# Mutating a nanobody against a YgiT-type zinc finger protein

The target was a bacterial protein containing a YgiT-type zinc finger domain. Its sequence: MKCHICGGEVKVATSDMPFKLEANRIVIFKNLPVLQCGQCGEYLIEDPVMARVEEMLDRIDASAELEIVRYAA

The binder was a 124-residue nanobody, numbered here straight along the chain rather than by an antibody scheme. It started as: QVQLVESGGGSVQAGGSLRLSCAASGSGKLFLAVAWFRQAPGKGREGVAVILVDGSYEDAVKGRFTISQDNAKNTLYLQMNSLKPEDTAMYYCAASRSFGPNIDYLSPSTYDYWGQGTQVTVSS

Modelled complex:
Amino acid sequence: MKCHICGGEVKVATSDMPFKLEANRIVIFKNLPVLQCGQCGEYLIEDPVMARVEEMLDRIDASAELEIVRYAA
Amino acid sequence: QVQLVESGGGSVQAGGSLRLSCAASGSGKLFLAVAWFRQAPGKGREGVAVILVDGSYEDAVKGRFTISQDNAKNTLYLQMNSLKPEDTAMYYCAASRSFGPNIDYLSPSTYDYWGQGTQVTVSS
């Protein structure tokens, strides 16, 4: 797979990533699967992984202002 | 697949305001960056404003345009105030699954998903 920004090779990796959903609501996903470019260092998240993130977010209490969760397929 | 559909464009006199909307539908509607671009006749697409998933944002039309989003409705907004004739352009919403410290989020090449555009015309 080629990086859309620089054309470099893309590798499988993981990343910890904050999602700010509302003004006072943050969810941090640990071990989020990413594809990372070995040339420029940017990464992207494939559609199935984002869909799973959305499913996990639906189960988190919306009144919680900060949550840290480990990604689970 | 994800679909982006813009609305809210139209004709307005200079000094006026418009609010553009971009509705996202389909699976995987959460993105790492969402942005508005515009394209005037005979020119390339240029970035207007962007919101990143960590809550940070960038703005190319300082003090006049405000980007925001409503995650409950999966909708991105652009509030445009003090409009000038040079703001006349086709306005596009765009979204990306890419994130990184060296990404130019005002560049069209950063974005994988695009709407069809909504026309904004500002007359003097």
């Amino acid at each position: 797979m080629k990086c859309h920004i620089c054309g470099g090779e893309v590798k499988v990796a993981t990343s910890d990533m904050p999602f700010k959903l509302e003004a006072n609501r943050i969810v941090i996903f640990k071990n989020l699967p990413v594809l990372q470019c070995g040339q420029c260092g940017e990464y992207l998240i494939e559609d199935p992984v984002m869909a799973r993130v959305e499913e996990m977010l639906d189960r988190i209490d919306a009144s919680a202002e900060l949550e840290i969760v480990r990604y689970a397929a | 697949q994800v679909q982006l559909v813009e609305s809210g464009g139209g004709s307005v006199q200079a000094g006026g305001s418009l609010r553009l909307s971009c509705a996202a539908s389909g699976s995987g509607k959460l993105f790492l960056a969402v942005a508005w671009f515009r394209q005037a006749p005979g020119k390339g697409r240029e970035g207007v404003a962007v919101i990143l998933v960590d809550g940070s944002y960038e703005d190319a039309v300082k003090g006049r345009f405000t980007i925001s989003q409503d995650n409950a409705k999966n909708t991105l907004y652009l509030q445009m105030n003090s409009l000038k004739p040079e703001d006349t352009a086709m306005y596009y919403c765009a979204a990306s699954r890419s994130f990184g410290p060296n990404i130019d989020y005002l560049s069209p090449s950063t974005y994988d998903y695009w709407g069809q555009g909504t026309q904004v015309t500002v007359s003097s």

The site on the target spanned strand residues M17 and F19 to E22, a stretch from C40 to I45, and a helical face running from D47 to L57, with H4 and I5 nearby. Each step mutated the best design so far, called the parent. All structures and outcomes here reflect a computer model's view of the interface, and none came from the lab.

## Step 1: R97E and T110N

The R97E, T110N variant was predicted to be a worse binder than the parent. In CDR3, R97 had hydrogen-bonded to the backbone of target I45 and formed a salt bridge with target D47, while T110 had no steady contact. The variant could not be placed with confidence. Glutamate facing aspartate suggests charge repulsion, though the two mutations were not separated. The parent stayed.

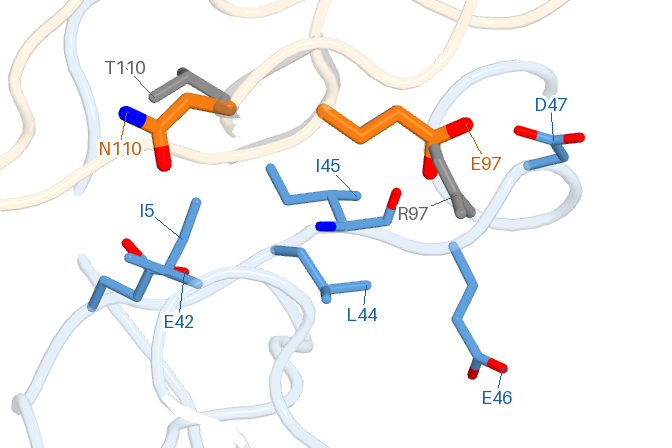
R97E and T110N laid onto the parent's pose near target I45 and D47, with old side chains gray, new ones orange and target residues blue. These views use one predicted model apiece and draw its polar contacts as dashes; a bond that most other predictions lack is treated as absent in the text.

## Step 2: L32F and D112Q

With L32F and D112Q, we'd expect stronger binding than the parent's. In CDR1, L32 had packed against target M17, F19 and I45; phenylalanine kept F19 and I45 and traded M17 for M50. In CDR3, D112 had made no steady contact, whereas glutamine rested on target L44.

Elsewhere, binder D54 gained a salt bridge with target K20, while binder L30 and V53 lost touch with target F19. An aromatic ring may suit this hydrophobic patch, and shedding a negative charge may help near an acidic surface, but neither mutation can take the credit alone. Both were carried forward.

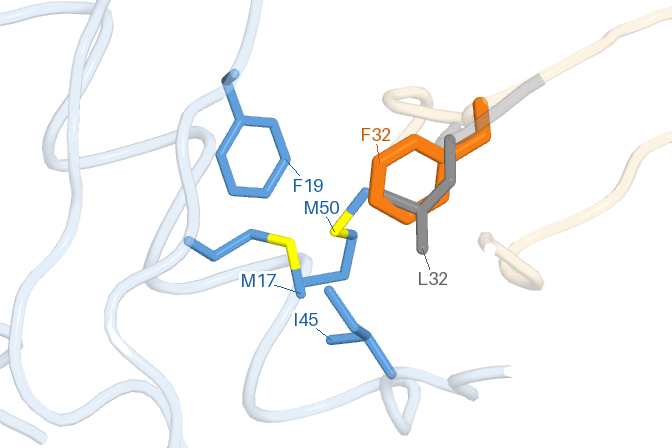
L32F among target M17, F19, I45 and M50.

## Step 3: R97E and S109I

R97E with S109I sharply weakened predicted affinity. The salt bridge from binder R97 to target D47 was again at stake, along with packing on M50, while S109 in CDR3 had only grazed target H4 and I5. No reliable pose emerged. Charge reversal was the shared suspect in steps 1 and 3, although isoleucine may have added to the damage. The pair was dropped.

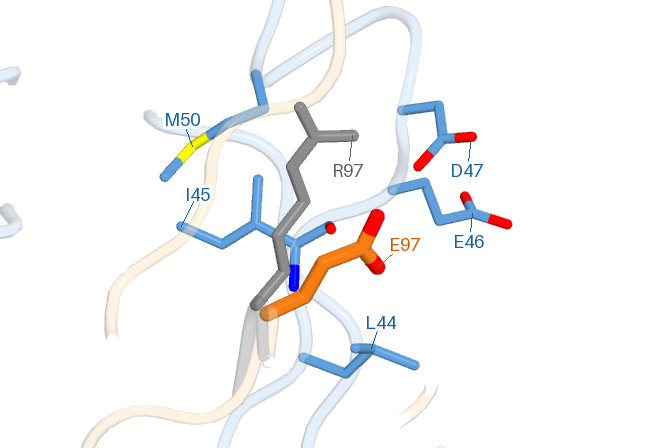
R97E laid onto the parent's pose beside target I45, D47 and M50.

## Step 4: S98T and I103V

Following S98T and I103V, both in CDR3, the nanobody was expected to bind less tightly. S98 had brushed target Y43 and L44; threonine instead packed on target H4 and hydrogen-bonded to it. Valine kept the packing of I103 on target E42 but lost its backbone hydrogen bond there, and binder F32 slipped off target M50. The new contacts apparently did not repay the losses, and the parent stayed.

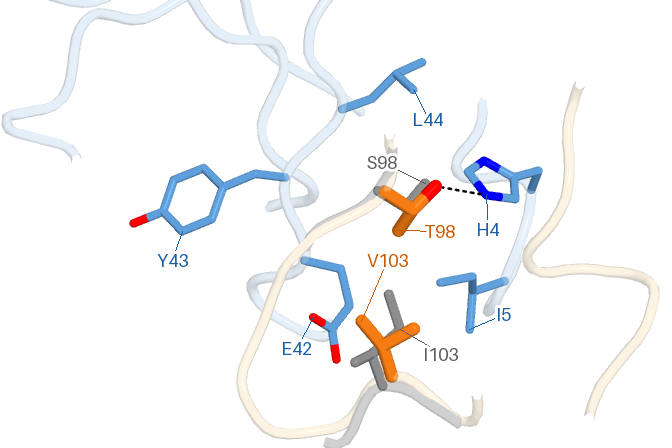
S98T and I103V near target H4, E42, Y43 and L44.

## Step 5: G100P

G100P diminished predicted binding. The backbone of G100 in CDR3 had hydrogen-bonded to target E42, while proline only skimmed G41, E42 and Y43. Binder I103 also lost its hydrogen bond to E42, though S98 gained one. Proline has no backbone NH to donate and restricts a loop's shape, either of which could explain the decline. Glycine stayed.

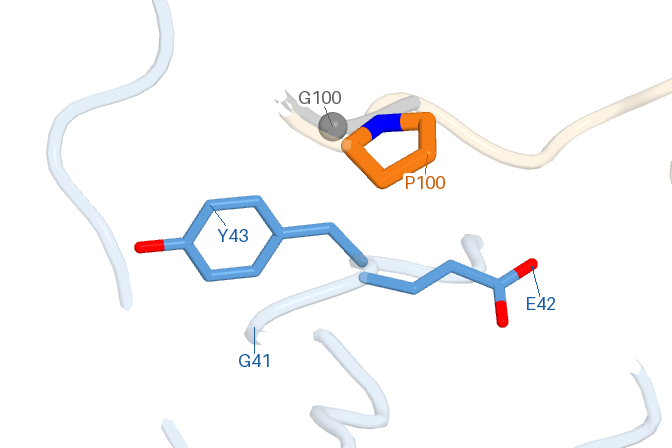
G100P beside target G41, E42 and Y43.

## Step 6: K29F and Q112K

The modelled interface for K29F with Q112K was far worse than the parent's. K29 in CDR1 had hydrogen-bonded to target E54 through its backbone, and Q112 had packed on target L44. The variant had no trustworthy pose, leaving it unclear which mutation mattered. Neither was kept.

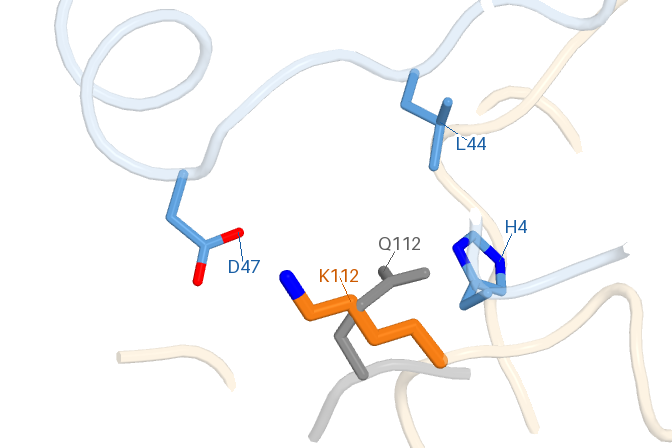
Q112K near target H4, L44 and D47.

## Step 7: P101F

The P101F variant was predicted to be about as good a binder as the parent. This CDR3 proline had lightly touched target G41 and E42, and phenylalanine merely grazed E42. Binder I103 lost its hydrogen bond to E42 at no evident cost. The ring seemed to find nothing to pack into, and the parent stayed.

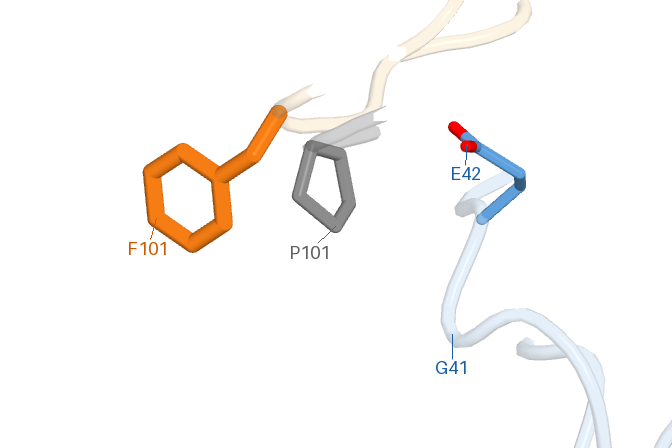
P101F next to target G41 and E42.

## Step 8: L30F

For L30F, we'd expect weaker binding than the parent's. L30 in CDR1 had lain against M50 and E54 on the target's helix, and with phenylalanine the complex could not be modelled confidently. The ring is hydrophobic too, so size or shape was the likelier problem. Leucine stayed.

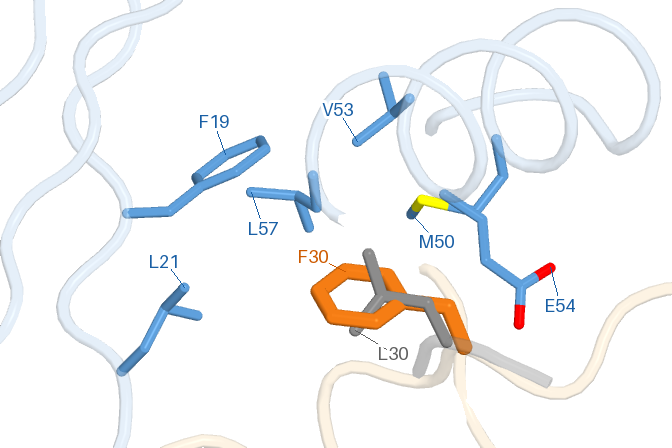
L30F near target F19, M50, V53 and E54.

## Step 9: S98F

S98F greatly weakened predicted affinity. Serine had only brushed target Y43 and L44, yet replacing it left no dependable pose. It sits between binder R97 and F99, which both paired backbone to backbone with the target, so a bulky ring may have crowded that pairing. It was discarded.

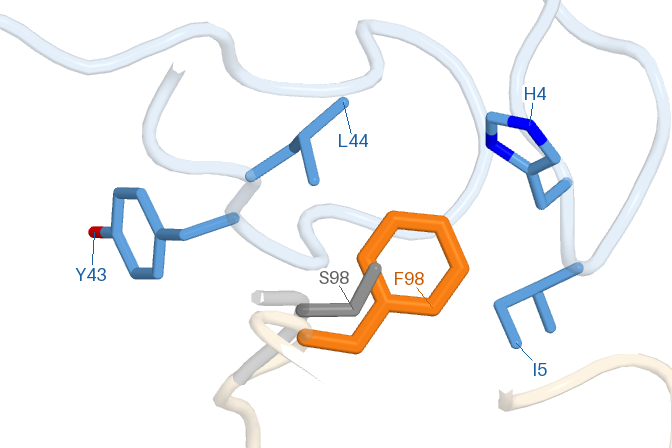
S98F near target H4, I5, Y43 and L44.

## Step 10: I103G

Following I103G, the nanobody was expected to bind more tightly. Isoleucine had packed on target E42 and made a backbone hydrogen bond to it, while glycine had no steady contact. Binder S98 gained packing on E42, and F99 lost target M17. These contacts don't explain the improvement; perhaps glycine let CDR3 relax in a way that the branched isoleucine and valine could not. I103G was carried forward.

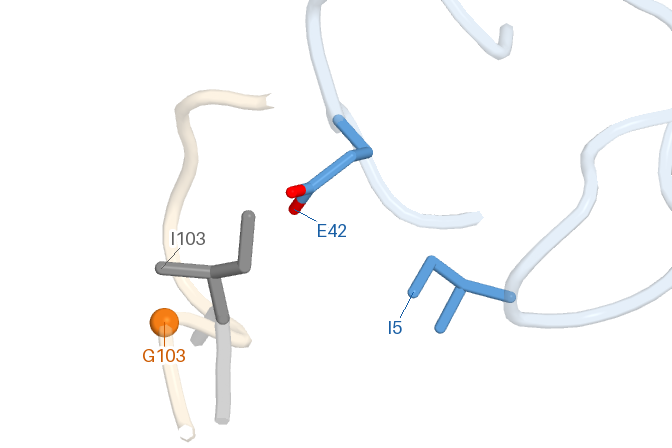
I103G near target I5 and E42.

## Step 11: R97K

R97K left predicted binding essentially unaffected. Lysine kept arginine's backbone pairing with target I45, its salt bridge with D47 and its packing on M50, and binder F99 regained target M17. A long, positively charged side chain seemed to be what counted. With no gain, arginine stayed.

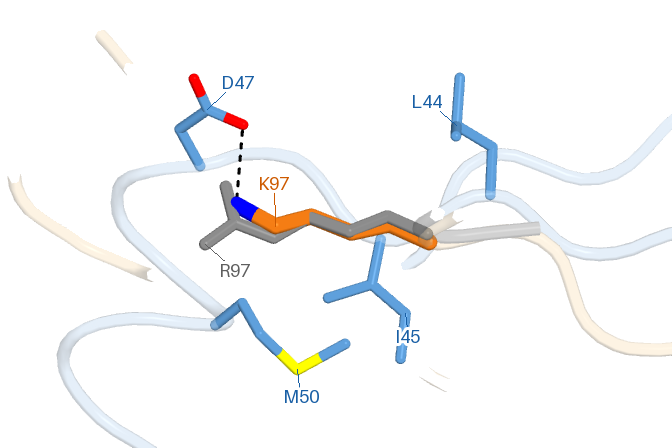
R97K beside target I45, D47 and M50.

## Step 12: G55Y and S109T

G55Y with S109T gave a far worse computed interface than the parent's. G55 in CDR2 had only just reached target E22, and S109 had grazed target H4 and I5. The variant's placement was uncertain. Tyrosine was much the larger change, but this step could not assign blame. Both were dropped.

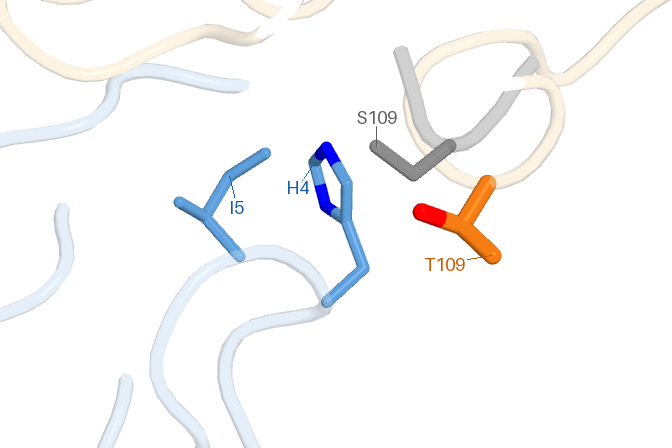
S109T beside target H4 and I5.

## Step 13: F99I

The F99I variant was predicted to be a far better binder than the parent. In that parent, F99 in CDR3 had held only its backbone pairing with target Y43. Isoleucine kept the pairing and packed on both M17 and Y43. Its β-branched side chain favors strand geometry and may fit here more snugly than a ring. Touching M17 was probably not the whole story, since F99 did so in step 11 without a gain. F99I was carried forward.

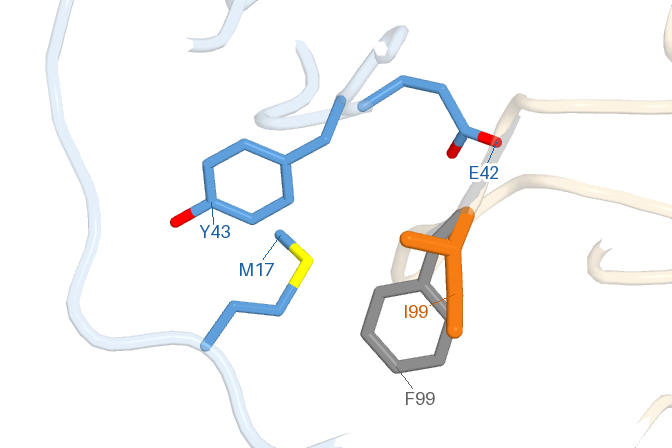
F99I with target M17, E42 and Y43.

## Step 14: L30T

For L30T, we'd expect much weaker binding than the parent's. Leucine had packed on target M50, V53 and E54, and threonine yielded no convincing pose. Being shorter and more polar, it probably covered that patch poorly. Together with L30F, this suggested a need for leucine's particular size and shape, and leucine stayed.

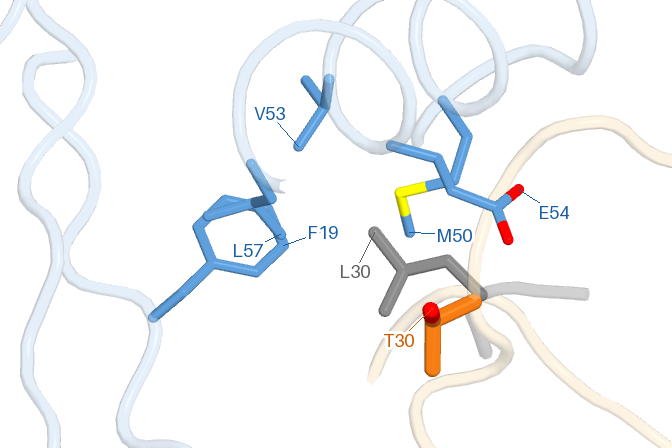
L30T laid onto the parent's pose near target M50, V53 and E54.

## Step 15: G55R

G55R sharply weakened predicted affinity. Glycine had grazed target E22, and arginine only skimmed L21 and E22, forming no salt bridge. The existing bridge from binder framework residue K73 to E22 vanished, as did the packing of binder D54 on target L21. Binder L30 shifted from target V53 toward F19, and both it and S98 gained hydrogen bonds. As with tyrosine in step 12, a large side chain may have distorted this part of CDR2. Glycine stayed.

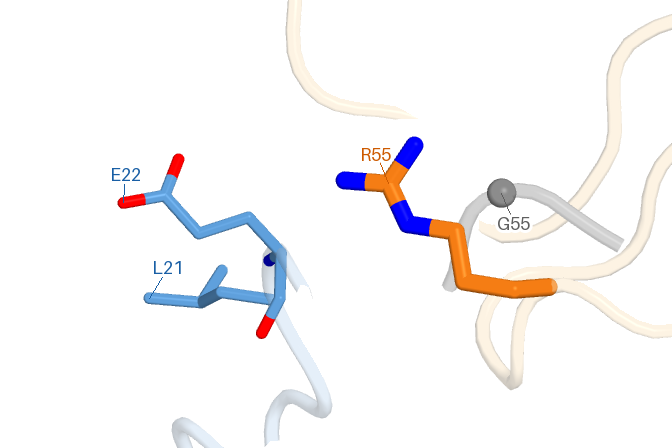
G55R beside target L21 and E22.

## Step 16: R97W

Following R97W, the nanobody was expected to bind far less tightly. Arginine had linked to target I45, D47 and M50, whereas the tryptophan variant had no confident placement. Tryptophan is bulky and cannot form the salt bridge that both arginine and lysine made, which plausibly accounts for the loss. It was not kept.

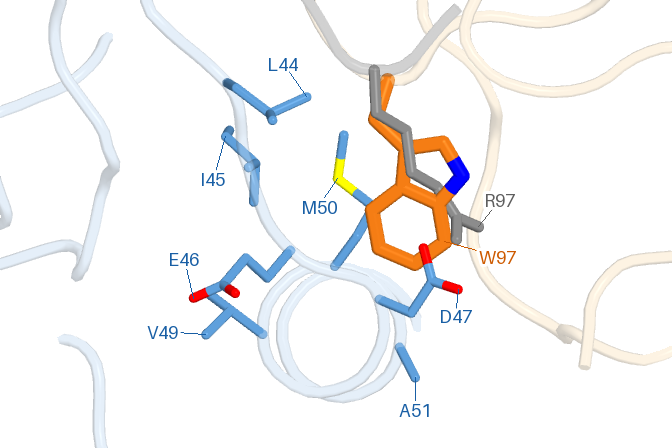
R97W laid onto the parent's pose near target I45, D47 and M50.

## The resulting design

The best design overall came from step 13 and carried L32F, F99I, I103G and D112Q. It was predicted to bind far better than the starting nanobody, with a confidently modelled interface. Its sequence: QVQLVESGGGSVQAGGSLRLSCAASGSGKLFFAVAWFRQAPGKGREGVAVILVDGSYEDAVKGRFTISQDNAKNTLYLQMNSLKPEDTAMYYCAASRSIGPNGDYLSPSTYQYWGQGTQVTVSS

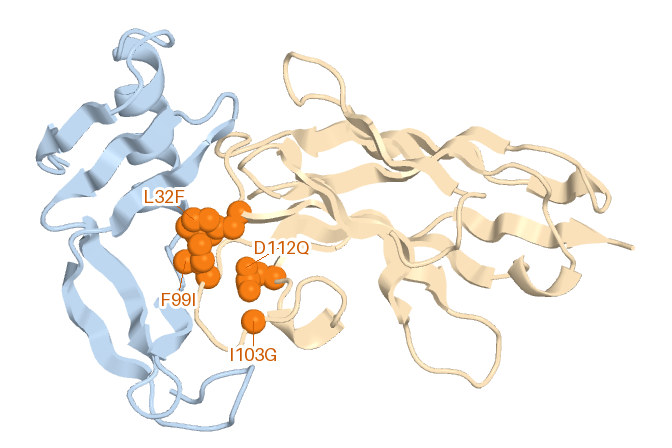
The whole final complex, with the target pale blue, the binder pale orange and the side chains that differ from the start as orange spheres.

## What this target wants from a binder

The predictions favor a CDR3 that pairs its backbone with target Y43 and I45. Binder position 97 wants arginine or lysine facing target D47, and position 99 does much better with isoleucine than phenylalanine against M17 and Y43. Glycine is favored at 100 and 103, both of which made backbone hydrogen bonds to target E42 in the final model.

In CDR1, the models favor leucine at 30 against target M50, V53 and E54. Phenylalanine at 32, on target F19, I45 and M50, and glutamine at 112, on L44, helped as a pair.

They argue against glutamate or tryptophan at 97, phenylalanine or threonine at 30, and proline at 100. Light contact did not mean spare room: binder S98 and G55 are best kept small, while 101 accepted a ring without benefit.